Target, a DUF3791 domain-containing protein from Bacteria: MKCWSEEQKALTRTIIRNVDIVAFSFSLTGINKGCTLDHLDGRFGYIKLEDALSDCFRVYEYEHDSLQATYETLELLIEDGWKVST
Binder, a 94-residue minibinder, as it stands at the start: PSEAEIERGTEEFLDGLKDYLSPKEHRQFAQFLGQFTPEMLVMMVRKNEEAFKKTMIEAVKRISNALSDAQIERALGSLIQALTAYIEEELANQ

Here is the predicted structure of the unmutated complex.
Amino acid sequence: MKCWSEEQKALTRTIIRNVDIVAFSFSLTGINKGCTLDHLDGRFGYIKLEDALSDCFRVYEYEHDSLQATYETLELLIEDGWKVST
Amino acid sequence: PSEAEIERGTEEFLDGLKDYLSPKEHRQFAQFLGQFTPEMLVMMVRKNEEAFKKTMIEAVKRISNALSDAQIERALGSLIQALTAYIEEELANQ
Repeated sequence: MKCWSEEQKALTRTIIRNVDIVAFSFSLTGINKGCTLDHLDGRFGYIKLEDALSDCFRVYEYEHDSLQATYETLELLIEDGWKVST
Repeated sequence: PSEAEIERGTEEFLDGLKDYLSPKEHRQFAQFLGQFTPEMLVMMVRKNEEAFKKTMIEAVKRISNALSDAQIERALGSLIQALTAYIEEELANQ
């Protein structure tokens, strides 16, 4: 079964648990929607700053802002195949 | 302790950096800080004050290497004090 490396998973935990404001708030390209996420299957999404601050793990599809998934815990988000894009 | 005091703490943080940043760098950091409402800042500190300080130091250092961690943390002091006071008042009123 494919999964992200342990280093990528650890980075994802650190960024989202600590709400790394650089990851959530610096936009080098214009529109900042939150912390972007890559899925093992090629999907591209994001988690909003306010949701991460509230321990609400909702992933939105990047282009259309539709809700893709909601997870009860950060570990379930990671287990489903998401990682931070950085 | 009020949102106005948090906003003053944010302005004092920004002011404390101005002698170390070019005008362009200072405007860039002011724009970055402007994304955060007082409520957002309170939520960040409530979640993890040490993480908040570390990520704010990182944000300044992405713009300029002119300040040490200690200098940035000192500039951040009024904002941390305002946020901490706000949180303490919230707990006292529950």

DUF marks a domain of unknown function. The site on the target is built mainly from two helices and the loops beside them. One helix offers Asn18, Ile21, Val22 and Ser25, with Val19, Asp20 and Phe26 in neighbouring loop positions. The other offers Leu49, Glu50 and Leu53, with Asp55 just beyond it. The surface is therefore a greasy strip with acidic residues around it.

The starting binder covers this strip with helices 2, 3 and 4. Its Phe32 and Phe36 lie against the target's Ile21 and Ser25, and its Met44 reaches Ile21, Leu49 and Leu53. Its Lys47 pairs with the target's Asp55, while Ala51, Thr55, Met56 and Arg62 line the helix 4 side. Everything said here about binding rests on a computed interface score, and the structures are modelled too; nothing has been measured. Each design is compared with the baseline, the best design so far, which changes only when a design beats it.

Engineered into the baseline, p.Lys47Met is predicted to loosen binding to the target. Position 47 is on helix 3, where the binder's lysine lies against the target's Val19 and forms a salt bridge with its Asp55. The model gives no trustworthy placement for the methionine, so there are no new contacts to read. A likely reason is charge: methionine is nonpolar and cannot pair with an acidic residue. The baseline keeps Lys47.

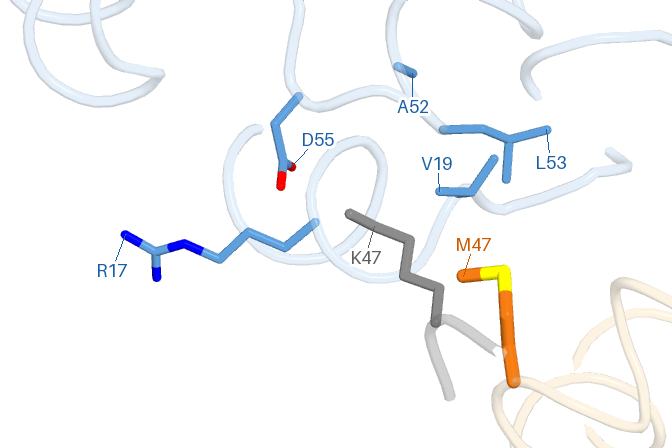
Close-up of p.Lys47Met, with the old side chain in gray, the new one in orange and the target's Arg17, Val19, Ala52, Leu53 and Asp55 in blue. Each close-up shows one of several predicted models, with close polar atoms joined by dashes; the text follows the consensus of the predictions, so the two can differ.

Introducing p.Phe36Tyr and p.Met43Arg together into the binder increases its predicted affinity for the target. Residue 36 is in the loop before helix 3. As tyrosine it keeps the phenylalanine's packing on the target's Ile21, Ser25 and Leu49 and adds a hydrogen bond to Ser25. On helix 3, Arg43 still packs on the target's Leu53, as Met43 does, and adds a salt bridge with Glu50 and a hydrogen bond to Ser54. Binder Thr55 also gains hydrogen bonds to Asp20 and to the backbone of Ile21 and Val22, while Met44 lets go of Leu49 and Arg62 of Val22. Polar contacts added over retained packing may account for the gain, but the design cannot say which substitution matters. Both enter the baseline.

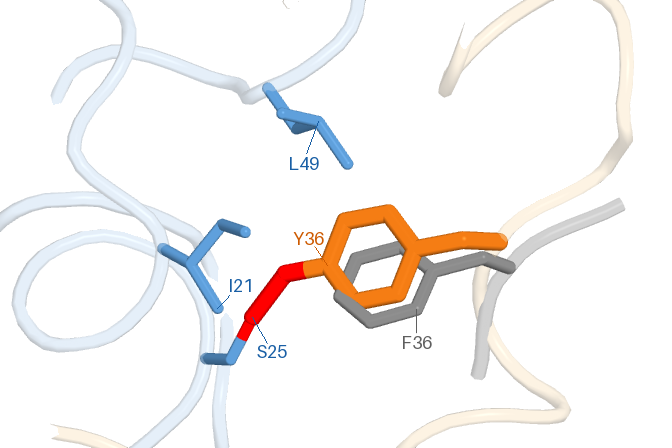
Close-up of p.Phe36Tyr, with the target's Ile21, Ser25 and Leu49.

Binding by the p.Ser78Gly variant is predicted to resemble that of the baseline. Residue 78 is on helix 5 of the binder, and neither the serine nor the glycine makes a steady contact with the target. A change this far from the interface probably has little to act on. The baseline keeps Ser78.

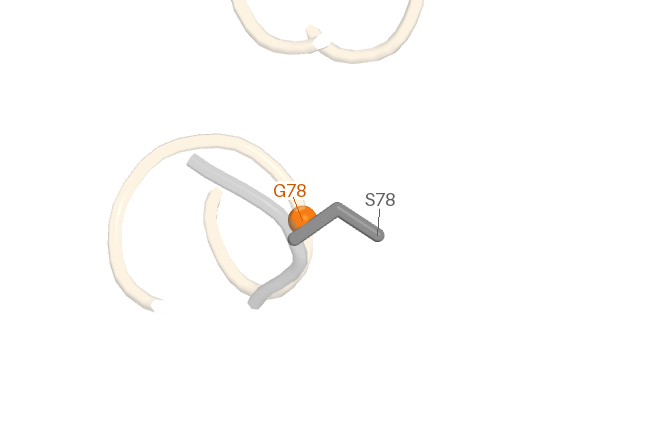
Close-up of p.Ser78Gly, a position with no target residue close enough to be drawn.

Under p.Ala59Arg, predicted affinity for the target goes down, and by a large margin. Ala59 is on helix 4, where its small side chain rests against the target's Phe26. The arginine has no reliable modelled pose, so its contacts stay unknown. The probable problem is size: arginine is far bulkier than alanine and carries a charge into a spot occupied by an aromatic ring. The baseline stays with Ala59.

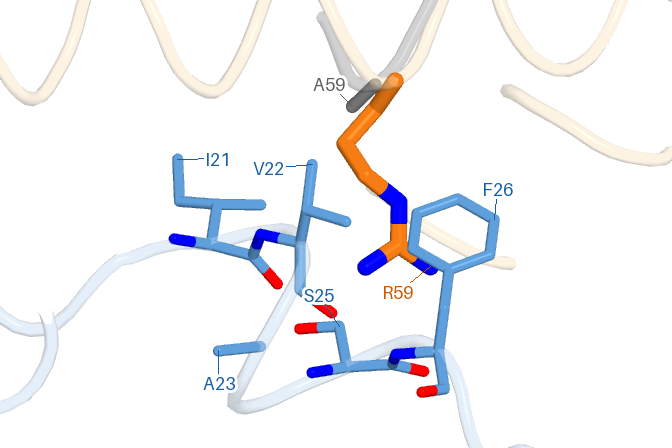
Close-up of p.Ala59Arg, the variant laid onto the earlier design's pose, with the target's Ile21, Val22, Ala23, Ser25 and Phe26.

The binder bearing p.Tyr36Trp and p.Lys47Tyr is expected to stick to the target far worse than the baseline. Before the change, Tyr36 packs on the target's Ile21, Ser25 and Leu49 and hydrogen-bonds to Ser25, while Lys47 packs on Val19 and Leu53 and pairs with Asp55. Neither new side chain is placed with confidence. Tyrosine at 47 lacks the positive charge that faces Asp55, which may contribute, but the larger ring at 36 changes at the same time and the two effects cannot be separated. Neither substitution is kept.

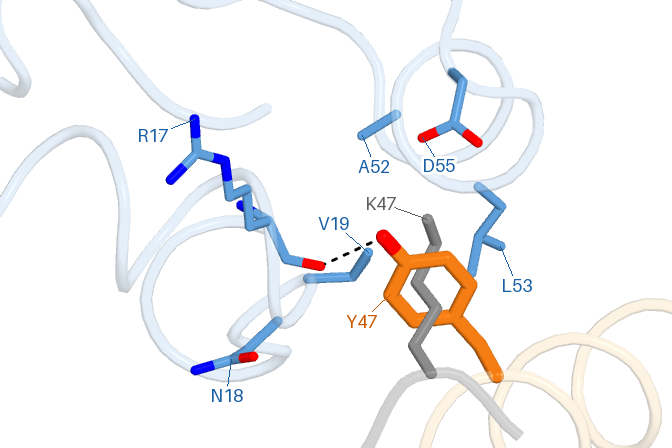
Close-up of p.Lys47Tyr, with the target's Arg17, Asn18, Val19, Ala52, Leu53 and Asp55.

Predicted binding affinity following p.Met44Asn turns out far lower. Met44 sits on helix 3 and packs on the target's Ile21. The model finds no dependable position for the asparagine. Its side chain is shorter and polar, so it is probably a poor substitute for methionine against a nonpolar isoleucine. The baseline retains Met44.

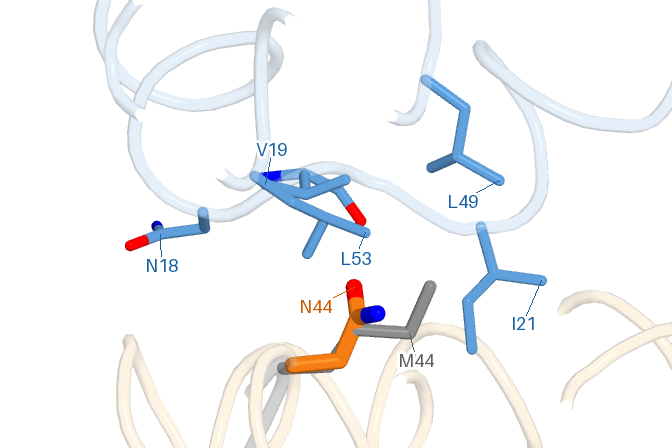
Close-up of p.Met44Asn, the variant laid onto the earlier design's pose, with the target's Asn18, Val19, Ile21, Leu49 and Leu53.

Engineered into the baseline, p.Ala51Phe is predicted to tighten binding to the target, by a large margin. Position 51 is on helix 4. The alanine there touches only the target's Asn18, whereas the phenylalanine packs on Thr14, Asn18 and Asp20. Nearby, binder Asn48 gains a hydrogen bond to Asn18. Thr55 pays a price, losing its hydrogen bonds to Asp20 and the backbone of Ile21 as well as its packing on Ile21. The larger side chain likely helps by covering more of the target's surface. Phe51 joins the baseline.

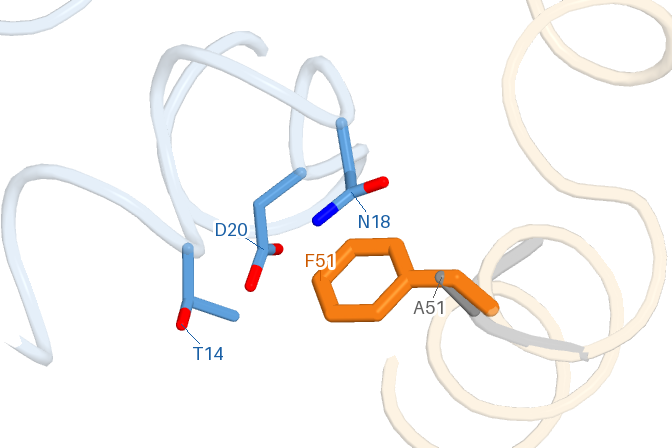
Close-up of p.Ala51Phe, with the target's Thr14, Asn18 and Asp20.

Introducing p.Tyr36Ser into the binder decreases its predicted affinity for the target, again by a large margin. The loop tyrosine hydrogen-bonds to the target's Ser25 and packs on Leu49; the serine makes only slight contact with Leu49. Binder Met44 picks up some packing on Leu49, but Glu58 loses its contact with Val22. Serine is small and has no ring, so it probably leaves much of this patch uncovered. Tyr36 remains in the baseline.

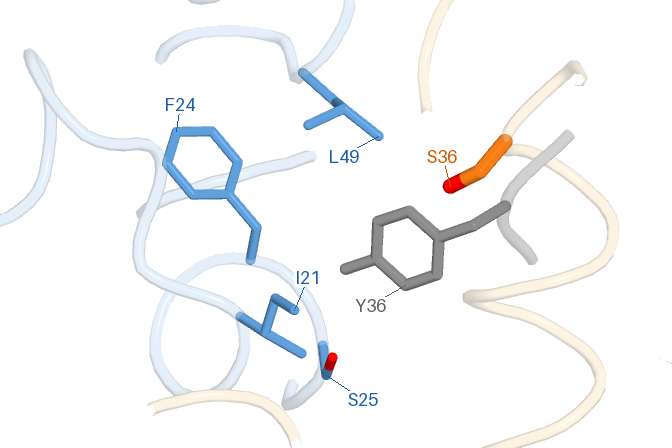
Close-up of p.Tyr36Ser, with the target's Ile21, Phe24, Ser25 and Leu49.

Binding by the variant with p.Arg43Tyr and p.Lys47Arg is predicted to trail that of the baseline by a wide margin. Tyr43 gives up the salt bridge with the target's Glu50 and the hydrogen bond to Ser54. It keeps its packing on Leu53, adds Val19, and hydrogen-bonds to the backbone of Leu53. Arg47 holds the salt bridge with Asp55 and hydrogen-bonds to the backbone of Arg17, but no longer packs on Val19 or Leu53. Binder Met44 trades Leu53 for Val19. Keeping a positive charge near Asp55 is evidently not enough to rescue this pair, though the design does not show which substitution costs more. The baseline keeps Arg43 and Lys47.

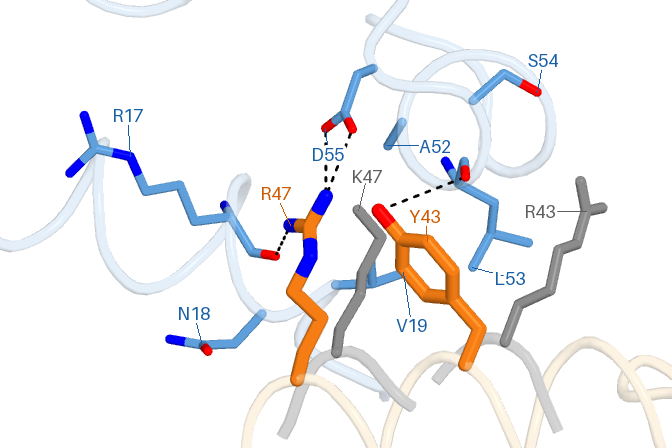
Close-up of p.Lys47Arg and p.Arg43Tyr, with the target's Arg17, Asn18, Val19, Ala52, Leu53, Ser54 and Asp55.

Under p.Arg43Leu, predicted affinity for the target holds about steady. The leucine loses both the salt bridge with the target's Glu50 and the hydrogen bond to Ser54, and keeps only the packing on Leu53. The polar contacts at this position therefore seem to add little to the prediction, perhaps because nonpolar leucine suits Leu53 well enough to make up for them. With no gain, Arg43 stays.

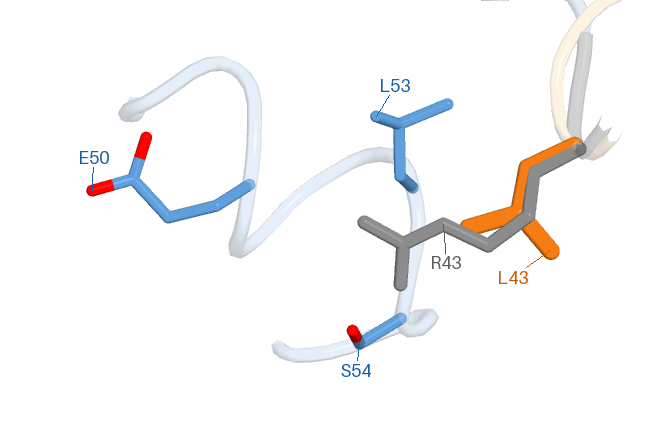
Close-up of p.Arg43Leu, with the target's Glu50, Leu53 and Ser54.

The binder bearing p.Arg43Tyr alone is expected to stick to the target worse than the baseline. Tyr43 makes the same single contact as the leucine, packing on the target's Leu53, so losing the polar contacts does not by itself explain the drop. What differs is the surroundings: binder Met44 leaves Ile21 and Leu53 for Val19, and Lys47 loses its packing on Val19. The bulky ring may be disturbing these neighbours. The loss is smaller than when p.Lys47Arg comes along with it, which hints that the arginine at 47 does harm of its own. Arg43 stays in the baseline.

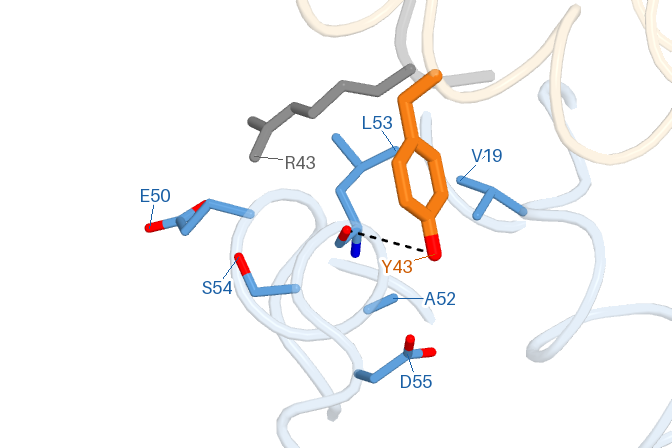
Close-up of p.Arg43Tyr, with the target's Val19, Glu50, Ala52, Leu53, Ser54 and Asp55.

Predicted binding affinity following p.Ala59Thr turns out lower. The threonine still packs on the target's Phe26, just as the alanine does, but binder Met44 loses Leu53 and Met56 loses Ile21. Threonine is larger than alanine, so crowding is a plausible cause, in keeping with the result for arginine here. Ala59 is retained.

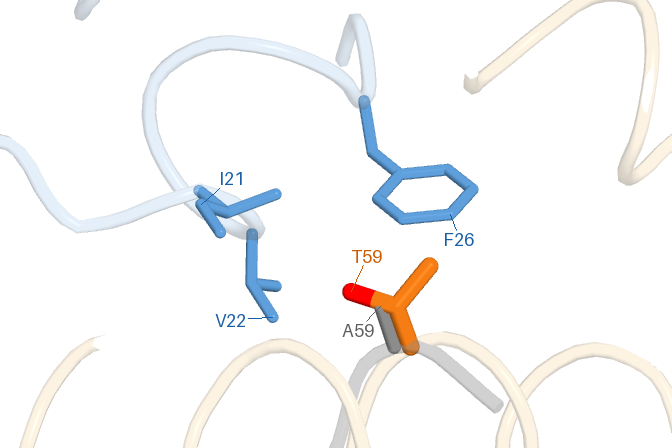
Close-up of p.Ala59Thr, with the target's Ile21, Val22 and Phe26.

Engineered into the baseline together, p.Met40Gln and p.Thr55Ser are predicted to tighten binding to the target. On helix 3, Gln40 keeps the methionine's packing on the target's Leu53 and adds a hydrogen bond to Glu50. On helix 4, Thr55 only packs on Asp20, while Ser55 hydrogen-bonds to Asp20 and to the backbone of Ile21 and Val22. There are costs: binder Glu39 now lies near Glu50, which has the same charge, and Met44 loses Leu53. The new polar contacts may outweigh these, but credit cannot be divided between the two substitutions. Both are carried forward.

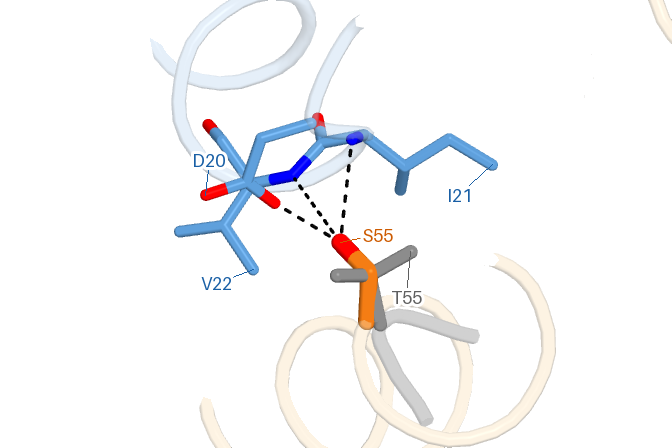
Close-up of p.Thr55Ser, with the target's Asp20, Ile21 and Val22.

Introducing p.Glu58Ser into the binder leaves its predicted affinity for the target about unchanged. Glu58, on helix 4, packs on the target's Val22, and the shorter serine hardly reaches it. Elsewhere, binder Gln35 and Tyr36 gain packing on Ser25, and Tyr36 now hydrogen-bonds to the backbone of Ser25 instead of its side chain. The glutamate's contact is probably too minor to be missed. The baseline keeps Glu58.

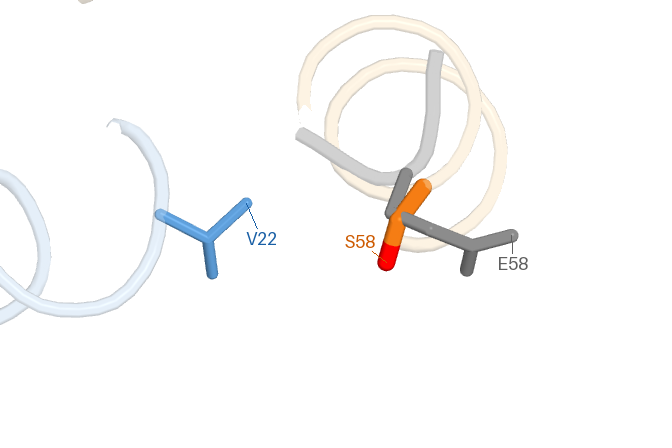
Close-up of p.Glu58Ser, with the target's Val22.

Binding by the p.Phe32Met variant is predicted to surpass that of the baseline. Residue 32 is on helix 2, and the methionine packs on the same three target residues as the phenylalanine: Ile21, Ser25 and Phe26. Around it, binder Met44 gains Val19, and Ser55 swaps its hydrogen bond to Asp20 for packing. These shifts do not clearly explain the improvement; all they show is that a flexible nonpolar side chain can fill this role as well as a ring. Met32 enters the baseline.

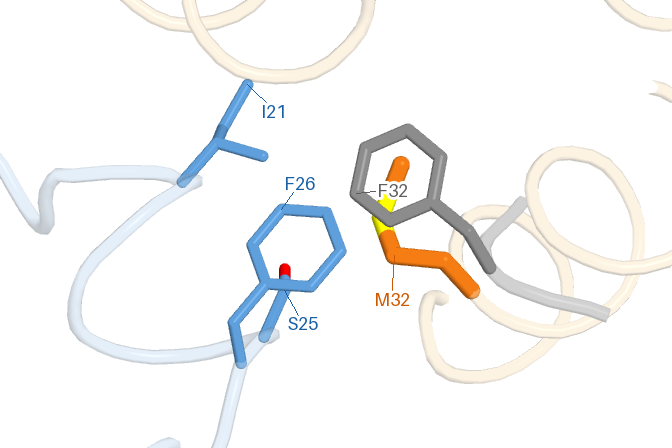
Close-up of p.Phe32Met, with the target's Ile21, Ser25 and Phe26.

Under p.Tyr36Phe, predicted affinity for the target stays about level. The phenylalanine loses the hydrogen bond to the target's Ser25 but packs on Ile21, Ser25 and Leu49. Ser55 of the binder regains its hydrogen bond to Asp20 and gives up its packing there, and Met44 loses Ile21. Set beside the large loss with serine, this suggests that the aromatic ring matters more here than the hydroxyl. Tyr36 stays.

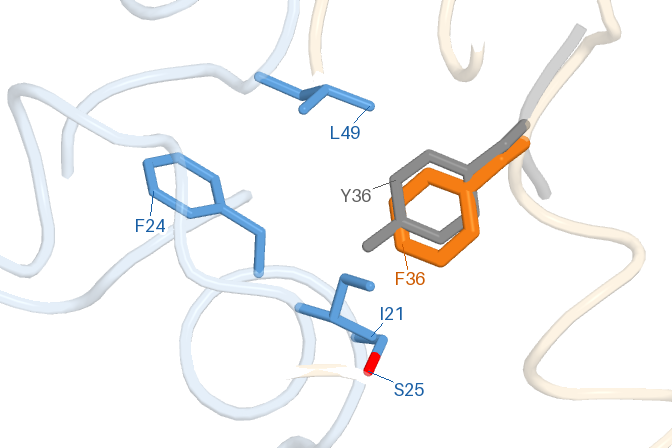
Close-up of p.Tyr36Phe, with the target's Ile21, Phe24, Ser25 and Leu49.

The binder bearing p.Arg62Lys and p.Ala75Phe is expected to stick to the target about as well as the baseline. On helix 4, Lys62 keeps the arginine's packing on the target's Phe26 and adds Val22. On helix 5, residue 75 has no steady contact with the target before or after. Lysine and arginine are both long and positively charged, which may be why the exchange matters so little. The baseline is unchanged.

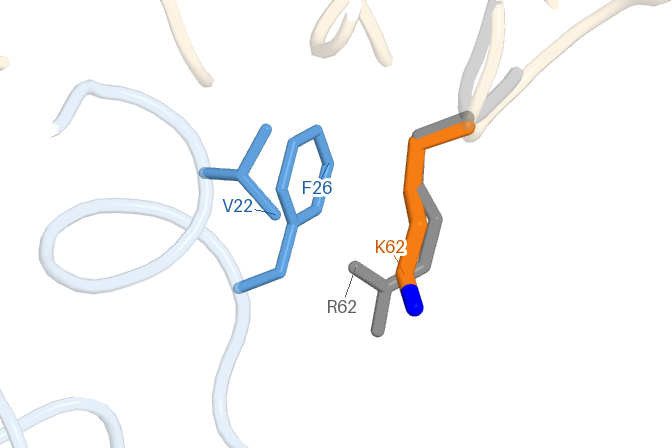
Close-up of p.Arg62Lys, with the target's Val22 and Phe26.

The best design overall is therefore the one that gained p.Phe32Met. It carries six substitutions relative to the start, p.Phe32Met, p.Phe36Tyr, p.Met40Gln, p.Met43Arg, p.Ala51Phe and p.Thr55Ser, and its predicted binding is far better than that of the starting binder.

Final binder: PSEAEIERGTEEFLDGLKDYLSPKEHRQFAQMLGQYTPEQLVRMVRKNEEFFKKSMIEAVKRISNALSDAQIERALGSLIQALTAYIEEELANQ

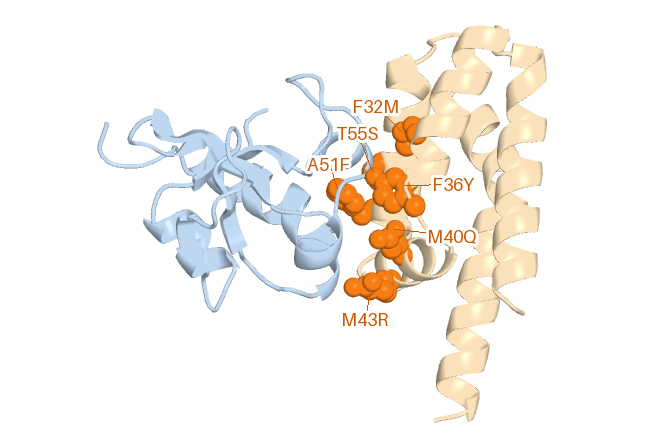
The whole final complex, target in pale blue and binder in pale orange, with the side chains that differ from the start shown as orange spheres.

What the predictions favor for this target is a binder that covers the greasy strip and meets its acidic edge with matching chemistry. Position 51 wants a large aromatic side chain against Thr14, Asn18 and Asp20; this is the clearest single gain. Position 36 wants an aromatic ring over Ile21, Ser25 and Leu49: tyrosine and phenylalanine score alike, and serine is to be avoided. Position 44 wants a nonpolar side chain such as methionine, not asparagine. Position 32 also wants a nonpolar one, with methionine favored over phenylalanine.

Lysine is the safest choice at 47, facing Asp55. Methionine there is predicted to weaken binding, and tyrosine and arginine appear only in pairs that do badly. Position 59 should stay as small as alanine, since both threonine and arginine cost affinity near Phe26. Position 43 accepts arginine or leucine against Leu53, but not tyrosine. Glutamine at 40 and serine at 55 look useful for reaching Glu50 and Asp20, though they were only tried together. Positions 58 and 78 tolerate the changes tried, and so, as a pair, do 62 and 75, so they offer room for changes made for other reasons.